The binder covers a largely helical surface of a DUF4142 domain-containing protein, where a cluster of phenylalanines is joined by a tyrosine, histidines, a pair of glutamates and stretches of loop. The binder is a 71-residue miniprotein that meets this surface mainly with its first and third helices.

Target sequence: MDKDAFQRSWSRRTLMSSMMGMVISITAFGQTGSSSPPASNAHRKLSHKELKALIANAKTREDHLRLADYYRAEASRLRKEAEEHQDLATVYTKGDLYEPSKTGAAQHCKQFADFFAHGAAEADQLAAVHQKIADQMK

Starting binder: QSFAEQLREAVDDFQQFALRELRKMSSGSAKRLARRVQEAIESLDDEDIDDVMRRNKELAVSFADVLKENQ

Backbone model:
């Protein structure tokens, strides 16, 4: 890996995305395992299709509060992913593991943790944008 | 490049790394995990991204277990 592989893999593309607004791919990440949204709970997680429609058509204070709530939930999920990968990195660095492989494995797990933490920060920024829009509405 | 595309690249990098390390080992557990990693690499572009990450976490846990067994 040339230069800083962590920096090259994450910062260049992620910074461009966050500077221009939305973390577009977070919505795709949140759609796993939900080929049939639960019909029994109206404020359960939005499907990918429902999210795209809400983003495109958000007009009311309530629409923007729903988006803010969605992105806060996504940030929480992404922080849990980051924590899980940080725990894996610790297993590799502190365990009695095969030495040549443990440094590389730990580095990859740290890269995943940082990737998810960055995604969580971007989701929080989107939540704040929508919260601010909602707060400015009468 | 989307979040999902960046994630798939990172997953591929890890899985290629793990496959190289497992191939240095001769144990049955290392050979079985190497086959699972190879299968994951081959399906990486075709799986839904959340399934990609779920499987990758399972492989990472298994890899730590195999490394521990082969000390």
């Amino acid at each position: 890996m040339d230069k800083d592989a962590f920096q090259r893999s994450w910062s260049r593309r992620t910074l461009m995305s966050s500077m221009m607004g939305m973390v577009i791919s977070i919505t795709a990440f949140g759609q796993t395992g939900s080929s049939s949204p639960p019909a029994s709970n109206a404020h359960r997680k939005l499907s990918h299709k429902e999210l795209k429609a809400l983003i495109a058509n958000a007009k009311t204070r309530e629409d923007h509060l729903r988006l803010a709530d969605y992105y806060r939930a996504e940030a929480s999920r992404l922080r849990k992913e980051a924590e899980e990968h940080q725990d894996l990195a610790t297993v590799y660095t502190k365990g009695d593991l095969y030495e040549p492989s443990k440094t590389g494995a730990a580095q990859h797990c740290k890269q995943f943790a940082d990737f998810f933490a960055h995604g969580a920060a971007e989701a929080d920024q989107l939540a704040a944008v929508h919260q601010k829009i909602a707060d400015q509405m009468k | 490049q989307s979040f999902a595309e960046q994630l798939r690249e990172a997953v591929d990098d890890f899985q290629q790394f793990a496959l190289r390390e497992l191939r240095k080992m001769s144990s049955g557990s290392a050979k079985r995990l190497a086959r699972r990693v190879q299968e994951a690499i081959e399906s990486l572009d075709d799986e839904d991204i959340d399934d990609v990450m779920r499987r990758n976490k399972e492989l990472a846990v298994s890899f730590a277990d195999v490394l521990k067994e082969n000390q």

Every structure here is a model, and every effect on binding is computed from the modelled interface rather than measured. Each round makes one change to the incumbent, the best binder so far.

Is the Ser2Arg variant likely to gain or lose affinity for the target?

Result: It is likely to lose affinity. Ser2, in the binder's opening loop, only grazes target Ser25, and arginine finds no lasting partner. The binder also shifts, and its Phe3 comes away from target Phe29, so the cost may lie in disturbing the neighboring aromatic contact. Serine stays.

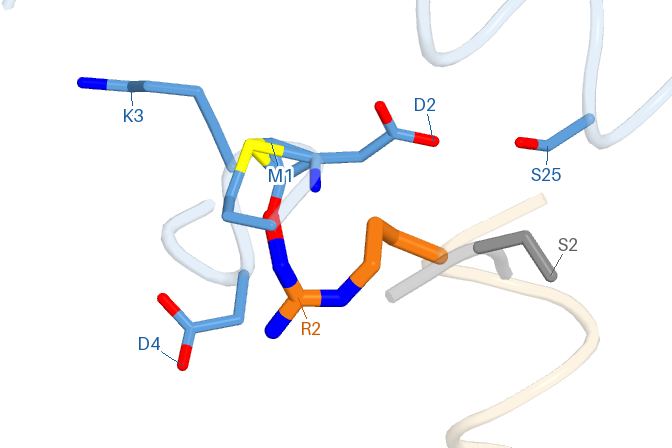
Ser2Arg, with the old side chain in gray, the new one in orange, and target residues including Asp2, Asp4 and Ser25 in blue. Here and below, any dashes link polar atoms that lie close in one sampled model; the discussion ignores those that don't recur across predictions.

Could Leu67Gln cost the binder some of its predicted grip?

Result: Yes, the predicted grip loosens sharply. Leu67, on the binder's third helix, rests against target Tyr92 and Ser101. With glutamine there, the binder cannot be placed reliably, perhaps because a polar amide is a poor substitute for hydrocarbon against the tyrosine ring. The change is dropped.

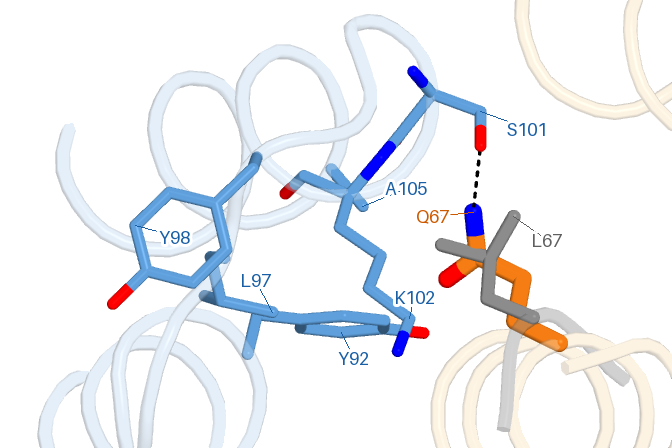
Leu67Gln among target residues including Tyr92, Leu97, Ser101 and Lys102.

Does Leu67Ile undermine what the incumbent already does well?

Result: No, it is predicted to keep pace. Isoleucine preserves the contacts with target Tyr92 and Ser101 and adds Lys102, while binder Asp50 picks up target Gln31. Set beside glutamine, this suggests that the position needs hydrophobic bulk but tolerates different branching. With no clear gain, the incumbent keeps leucine.

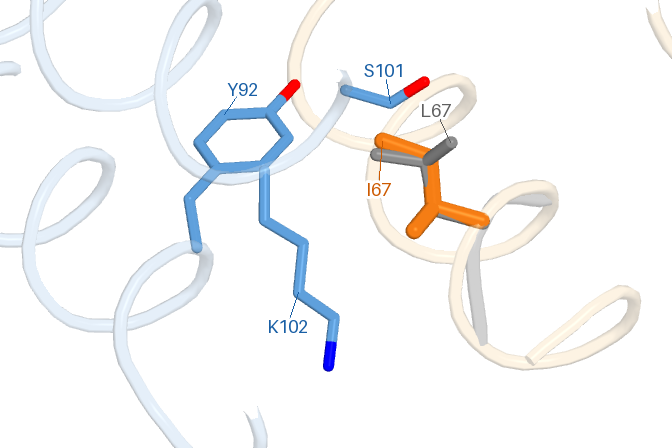
Leu67Ile beside target Tyr92, Ser101 and Lys102, with the old binder laid onto the new pose.

If we make Lys68Glu, should we expect to lose affinity?

Result: No, we are predicted to gain it. Near the end of the binder's third helix, Lys68 lies against target Leu97. Glutamate instead forms a salt bridge with target Lys102, and binder Ala60 gains a contact with target Leu88. Replacing a positive charge with a negative one within reach of that lysine plausibly explains the gain. This variant becomes the incumbent.

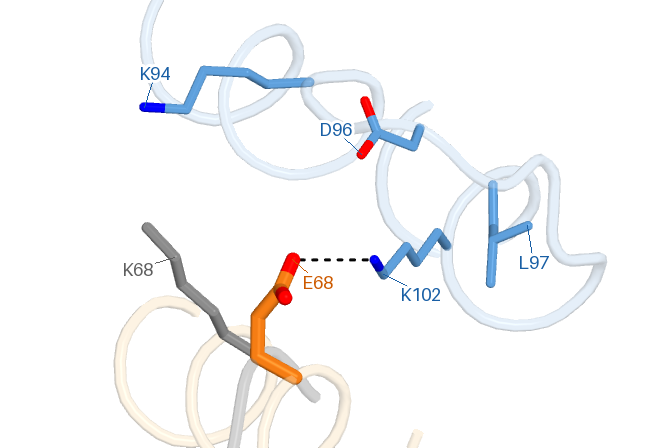
Lys68Glu with target Lys94, Asp96, Leu97 and Lys102.

Which way is affinity likely to move with Val61Ile?

Result: It is likely to fall a long way. Val61, on the binder's third helix, only brushes target Leu88 and Tyr92, yet the isoleucine variant yields no trustworthy bound arrangement. There may be no room for another carbon, but such light contacts do not explain so large a loss. Valine stays.

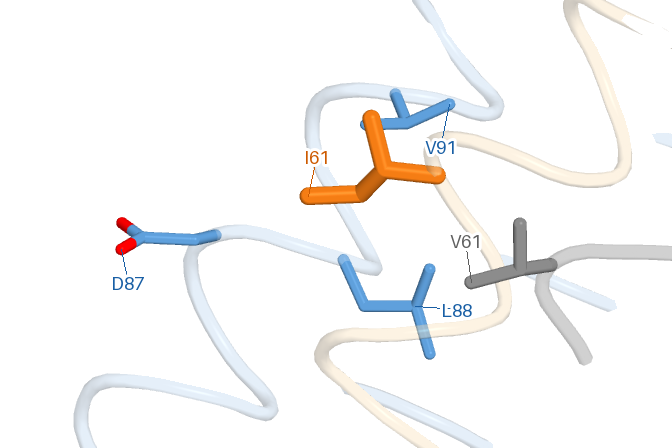
Val61Ile near target Asp87, Leu88 and Val91, with the variant laid onto the earlier design's pose.

Could Ile49Val loosen the binder's modelled hold on the target?

Result: No, the modelled hold stays about as before. Either side chain reaches from the third helix to target Phe29. Elsewhere, binder Asp50 loses a hydrogen bond to the backbone of target Thr32, and binder Met53 and Ala60 part from target Phe112 and Leu88, respectively. Those losses appear to cost little, and the incumbent stands.

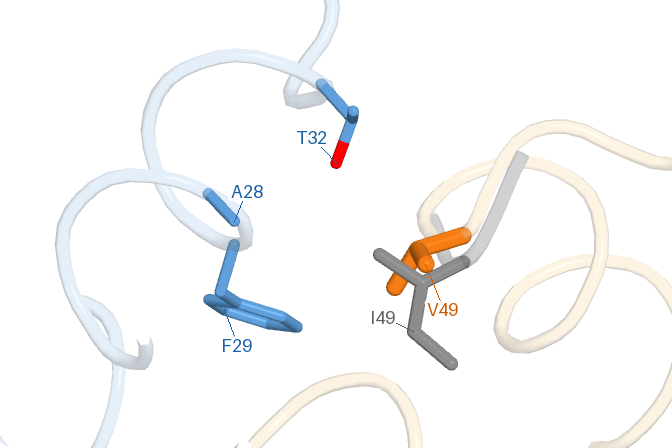
Ile49Val with target Ala28, Phe29 and Thr32.

Does Lys57Met undercut the incumbent's fit to the target?

Result: Yes, the predicted damage is severe. From the binder's third helix, Lys57 makes salt bridges to target Glu81 and Glu84 and leans on His85. Methionine leaves the binder without a dependable placement. It offers a long, flexible chain but no charge, which suggests that pairing with this acidic patch is what matters. Lysine is kept.

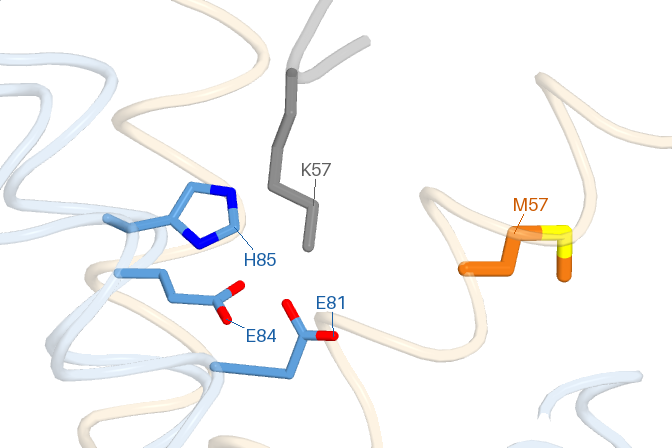
Lys57Met by target Glu81, Glu84 and His85, with the variant laid onto the earlier design's pose.

If we make Ala10Leu, does predicted affinity fall?

Result: No, predicted affinity rises. In the incumbent, Ala10 on the first helix touches target Phe112. Leucine keeps that contact and extends to target Phe6 and Phe115. Burying more hydrocarbon among these rings probably outweighs the hydrogen bond that binder Asp50 loses to the backbone of target Thr32. The new incumbent carries both Leu10 and Glu68.

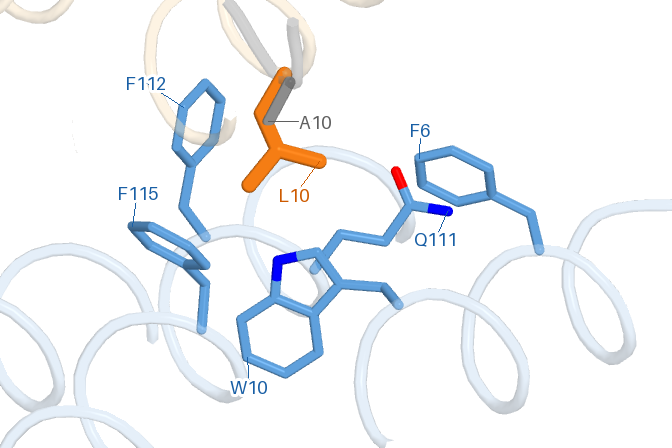
Ala10Leu among target Phe6, Trp10, Gln111, Phe112 and Phe115.

Is Gln71Ser likely to raise or lower affinity?

Result: Likely neither; affinity is expected to hold. The binder's last residue skims target Asp96, Glu99 and Lys102, and serine still skims the latter two. Binder Ile49 and Met53 gain contacts with target Thr32 and Glu81, respectively, while binder Leu7 loses target Phe29. The tail seems to contribute little, and glutamine remains.

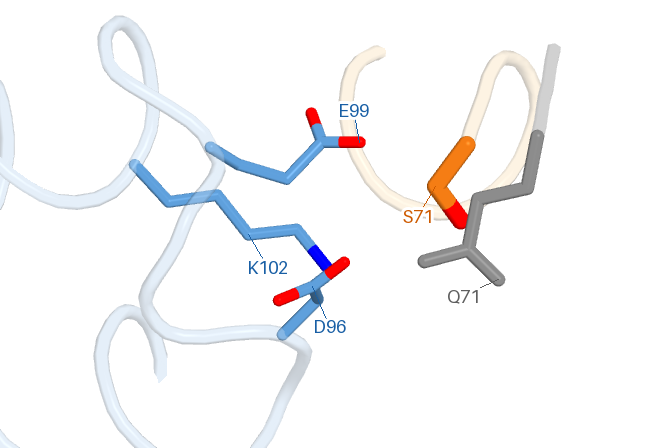
Gln71Ser with target Asp96, Glu99 and Lys102.

Could Phe17Gln cost the binder some of its computed grip?

Result: Yes, the computed grip loosens. Phe17, on the binder's first helix, spreads across target Ser101, Gly104, Ala105 and His108. Glutamine keeps only His108 of these, though it touches target Thr103 and hydrogen-bonds to its backbone. Binder Glu21 trades its hydrogen bond and packing with target Ser101 for contact with Thr103, and binder Leu67 also leaves Ser101. Even with binder Gln71 now bonding to the backbone of target Asp96, the new contacts apparently cannot replace the ring. Phenylalanine stays.

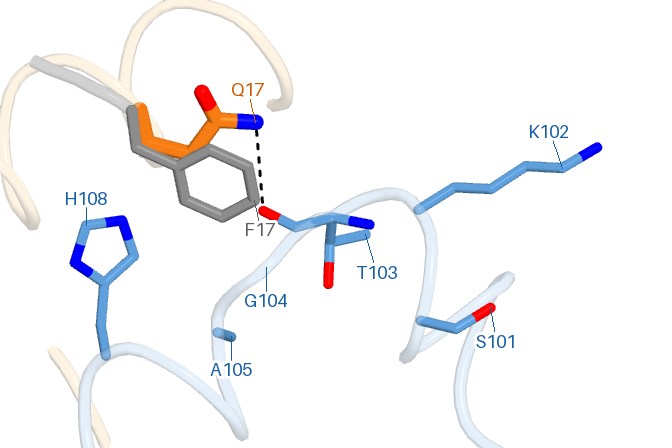
Phe17Gln with target Ser101 through Ala105 and His108.

Does Asp50Gly undermine what the incumbent has in place?

Result: No, it is predicted to stay level. Asp50, on the binder's third helix, touches and hydrogen-bonds to target Thr32 and also bonds to the backbone of Gly33. Glycine hardly reaches Thr32. Hydrogen bonds to a loop can be worth little when water could serve instead, which may be the case here. The incumbent is unchanged.

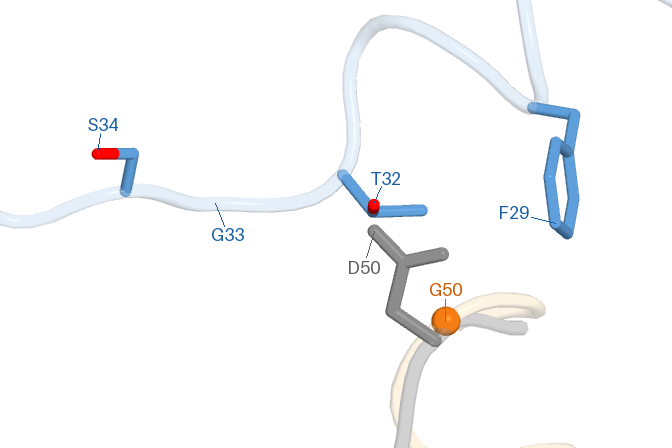
Asp50Gly with target Phe29, Thr32, Gly33 and Ser34.

If we make Phe17Asn, are we predicted to lose affinity?

Result: Yes, predicted affinity falls. The short amide holds on to target His108 but gives up Ser101, Gly104 and Ala105. A new contact between binder Gln71 and target Leu97 does not make up the difference. As with glutamine, the likely cause is the loss of a broad, flat surface, and the change is discarded.

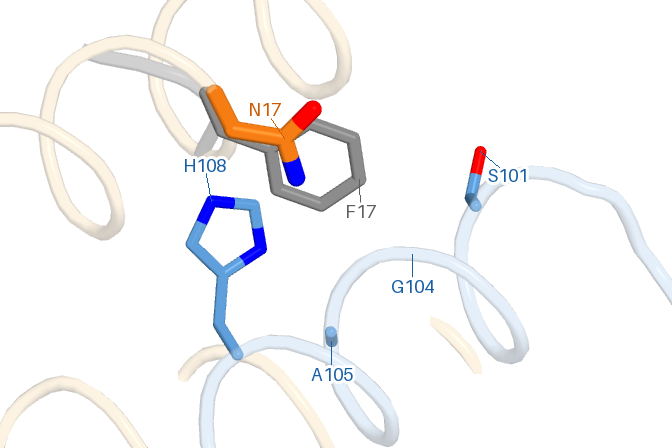
Phe17Asn with target Ser101, Gly104, Ala105 and His108.

Would you expect the Leu10Val variant to gain or lose affinity?

Result: It is expected to lose affinity. Valine retains target Phe112 but falls short of Phe6 and Phe115, much as alanine does. All three side chains tried here are nonpolar, so leucine's advantage seems to be its reach. The incumbent keeps it.

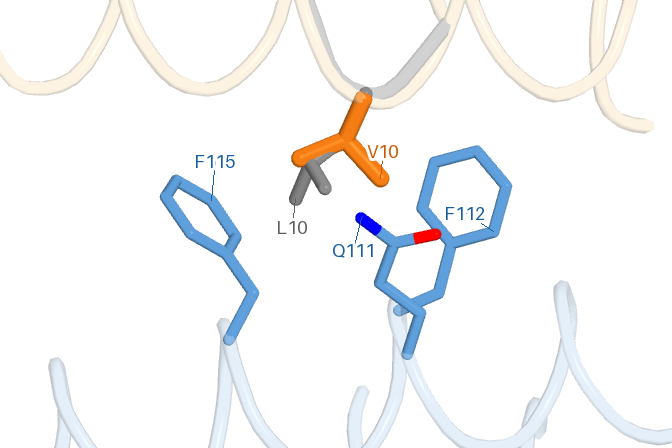
Leu10Val beside target Gln111, Phe112 and Phe115, with the old binder laid onto the new pose.

Could Phe17Tyr weaken the binder's predicted hold?

Result: No, the predicted hold is much the same. Tyrosine still covers target Gly104, Ala105 and His108, and it hydrogen-bonds to the backbone of Pro100 and Ser101. Given how the two amides fare, the aromatic ring looks like the important feature, with the added bonds bringing no clear benefit. Phenylalanine remains.

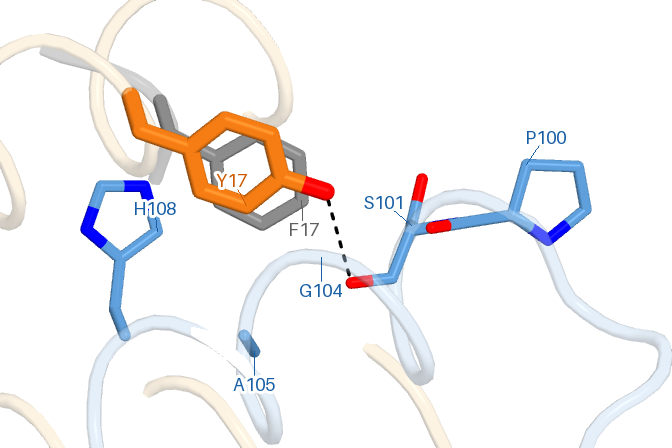
Phe17Tyr with target Pro100, Ser101, Gly104, Ala105 and His108.

Does Gln71His set the incumbent back?

Result: No, it keeps pace in the prediction. Of glutamine's glancing contacts with target Asp96, Glu99 and Lys102, histidine retains only Glu99. Like serine, it suggests that this end of the binder is too loosely engaged to matter much, and it is not adopted.

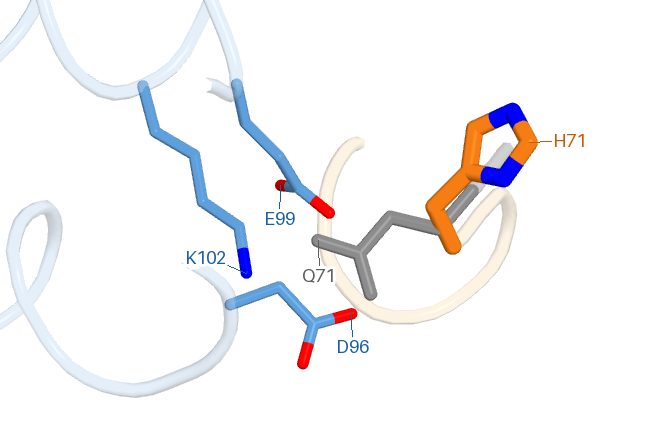
Gln71His with target Asp96, Glu99 and Lys102.

If we make Asp13Gln, do we give up computed affinity?

Result: No, computed affinity is kept. Asp13, on the binder's first helix, lightly touches target Phe6 and His108, and glutamine meets His108 and Gln111 just as lightly. Neither has a firm partner, which may be why removing the charge makes little difference. Aspartate stays.

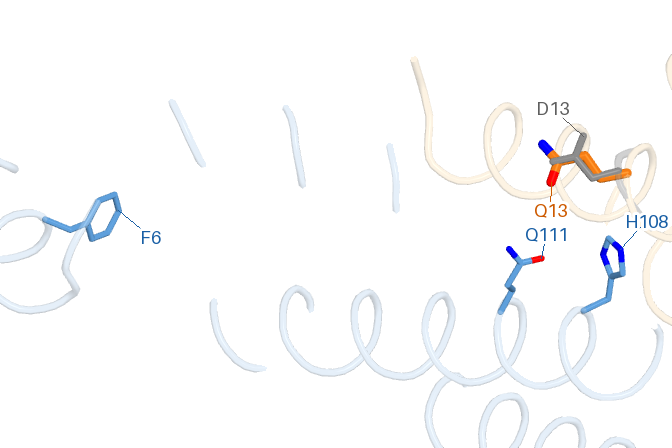
Asp13Gln with target Phe6, His108 and Gln111.

The best design overall carries Ala10Leu and Lys68Glu. It is predicted to bind far better than the starting binder, and its interface is modelled with confidence.

Final binder: QSFAEQLRELVDDFQQFALRELRKMSSGSAKRLARRVQEAIESLDDEDIDDVMRRNKELAVSFADVLEENQ

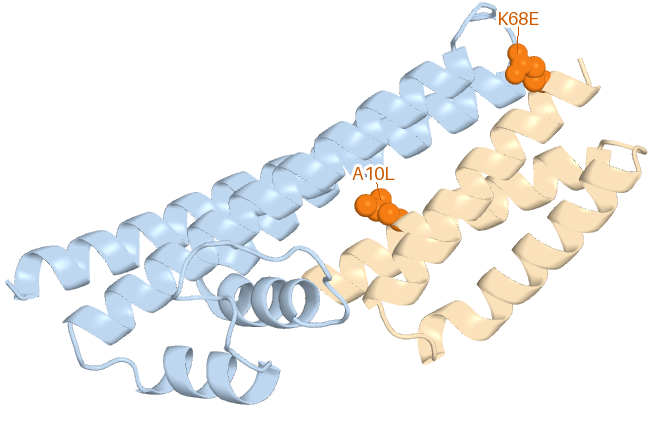
The whole final complex, with the target in pale blue, the binder in pale orange and the side chains changed by Ala10Leu and Lys68Glu as orange spheres.

The predictions favor a binder that covers the target's phenylalanines with nonpolar side chains. Binder Phe3, Leu7, Val11, Phe14 and Met53 all do so, though none is varied here, and position 10 does best with leucine, which reaches further than alanine or valine. Position 17 favors an aromatic ring over target Gly104, Ala105 and His108, and position 67 favors leucine or isoleucine against target Tyr92.

They also favor complementary charges: lysine at binder position 57 facing target Glu81 and Glu84, and glutamate at 68 near target Lys102, although that salt bridge is not among the final model's main contacts. Binder positions 13, 49, 50 and 71 tolerate the changes tried. The changes to avoid, by these predictions, are amides at 17, glutamine at 67, methionine at 57, arginine at 2 and isoleucine at 61.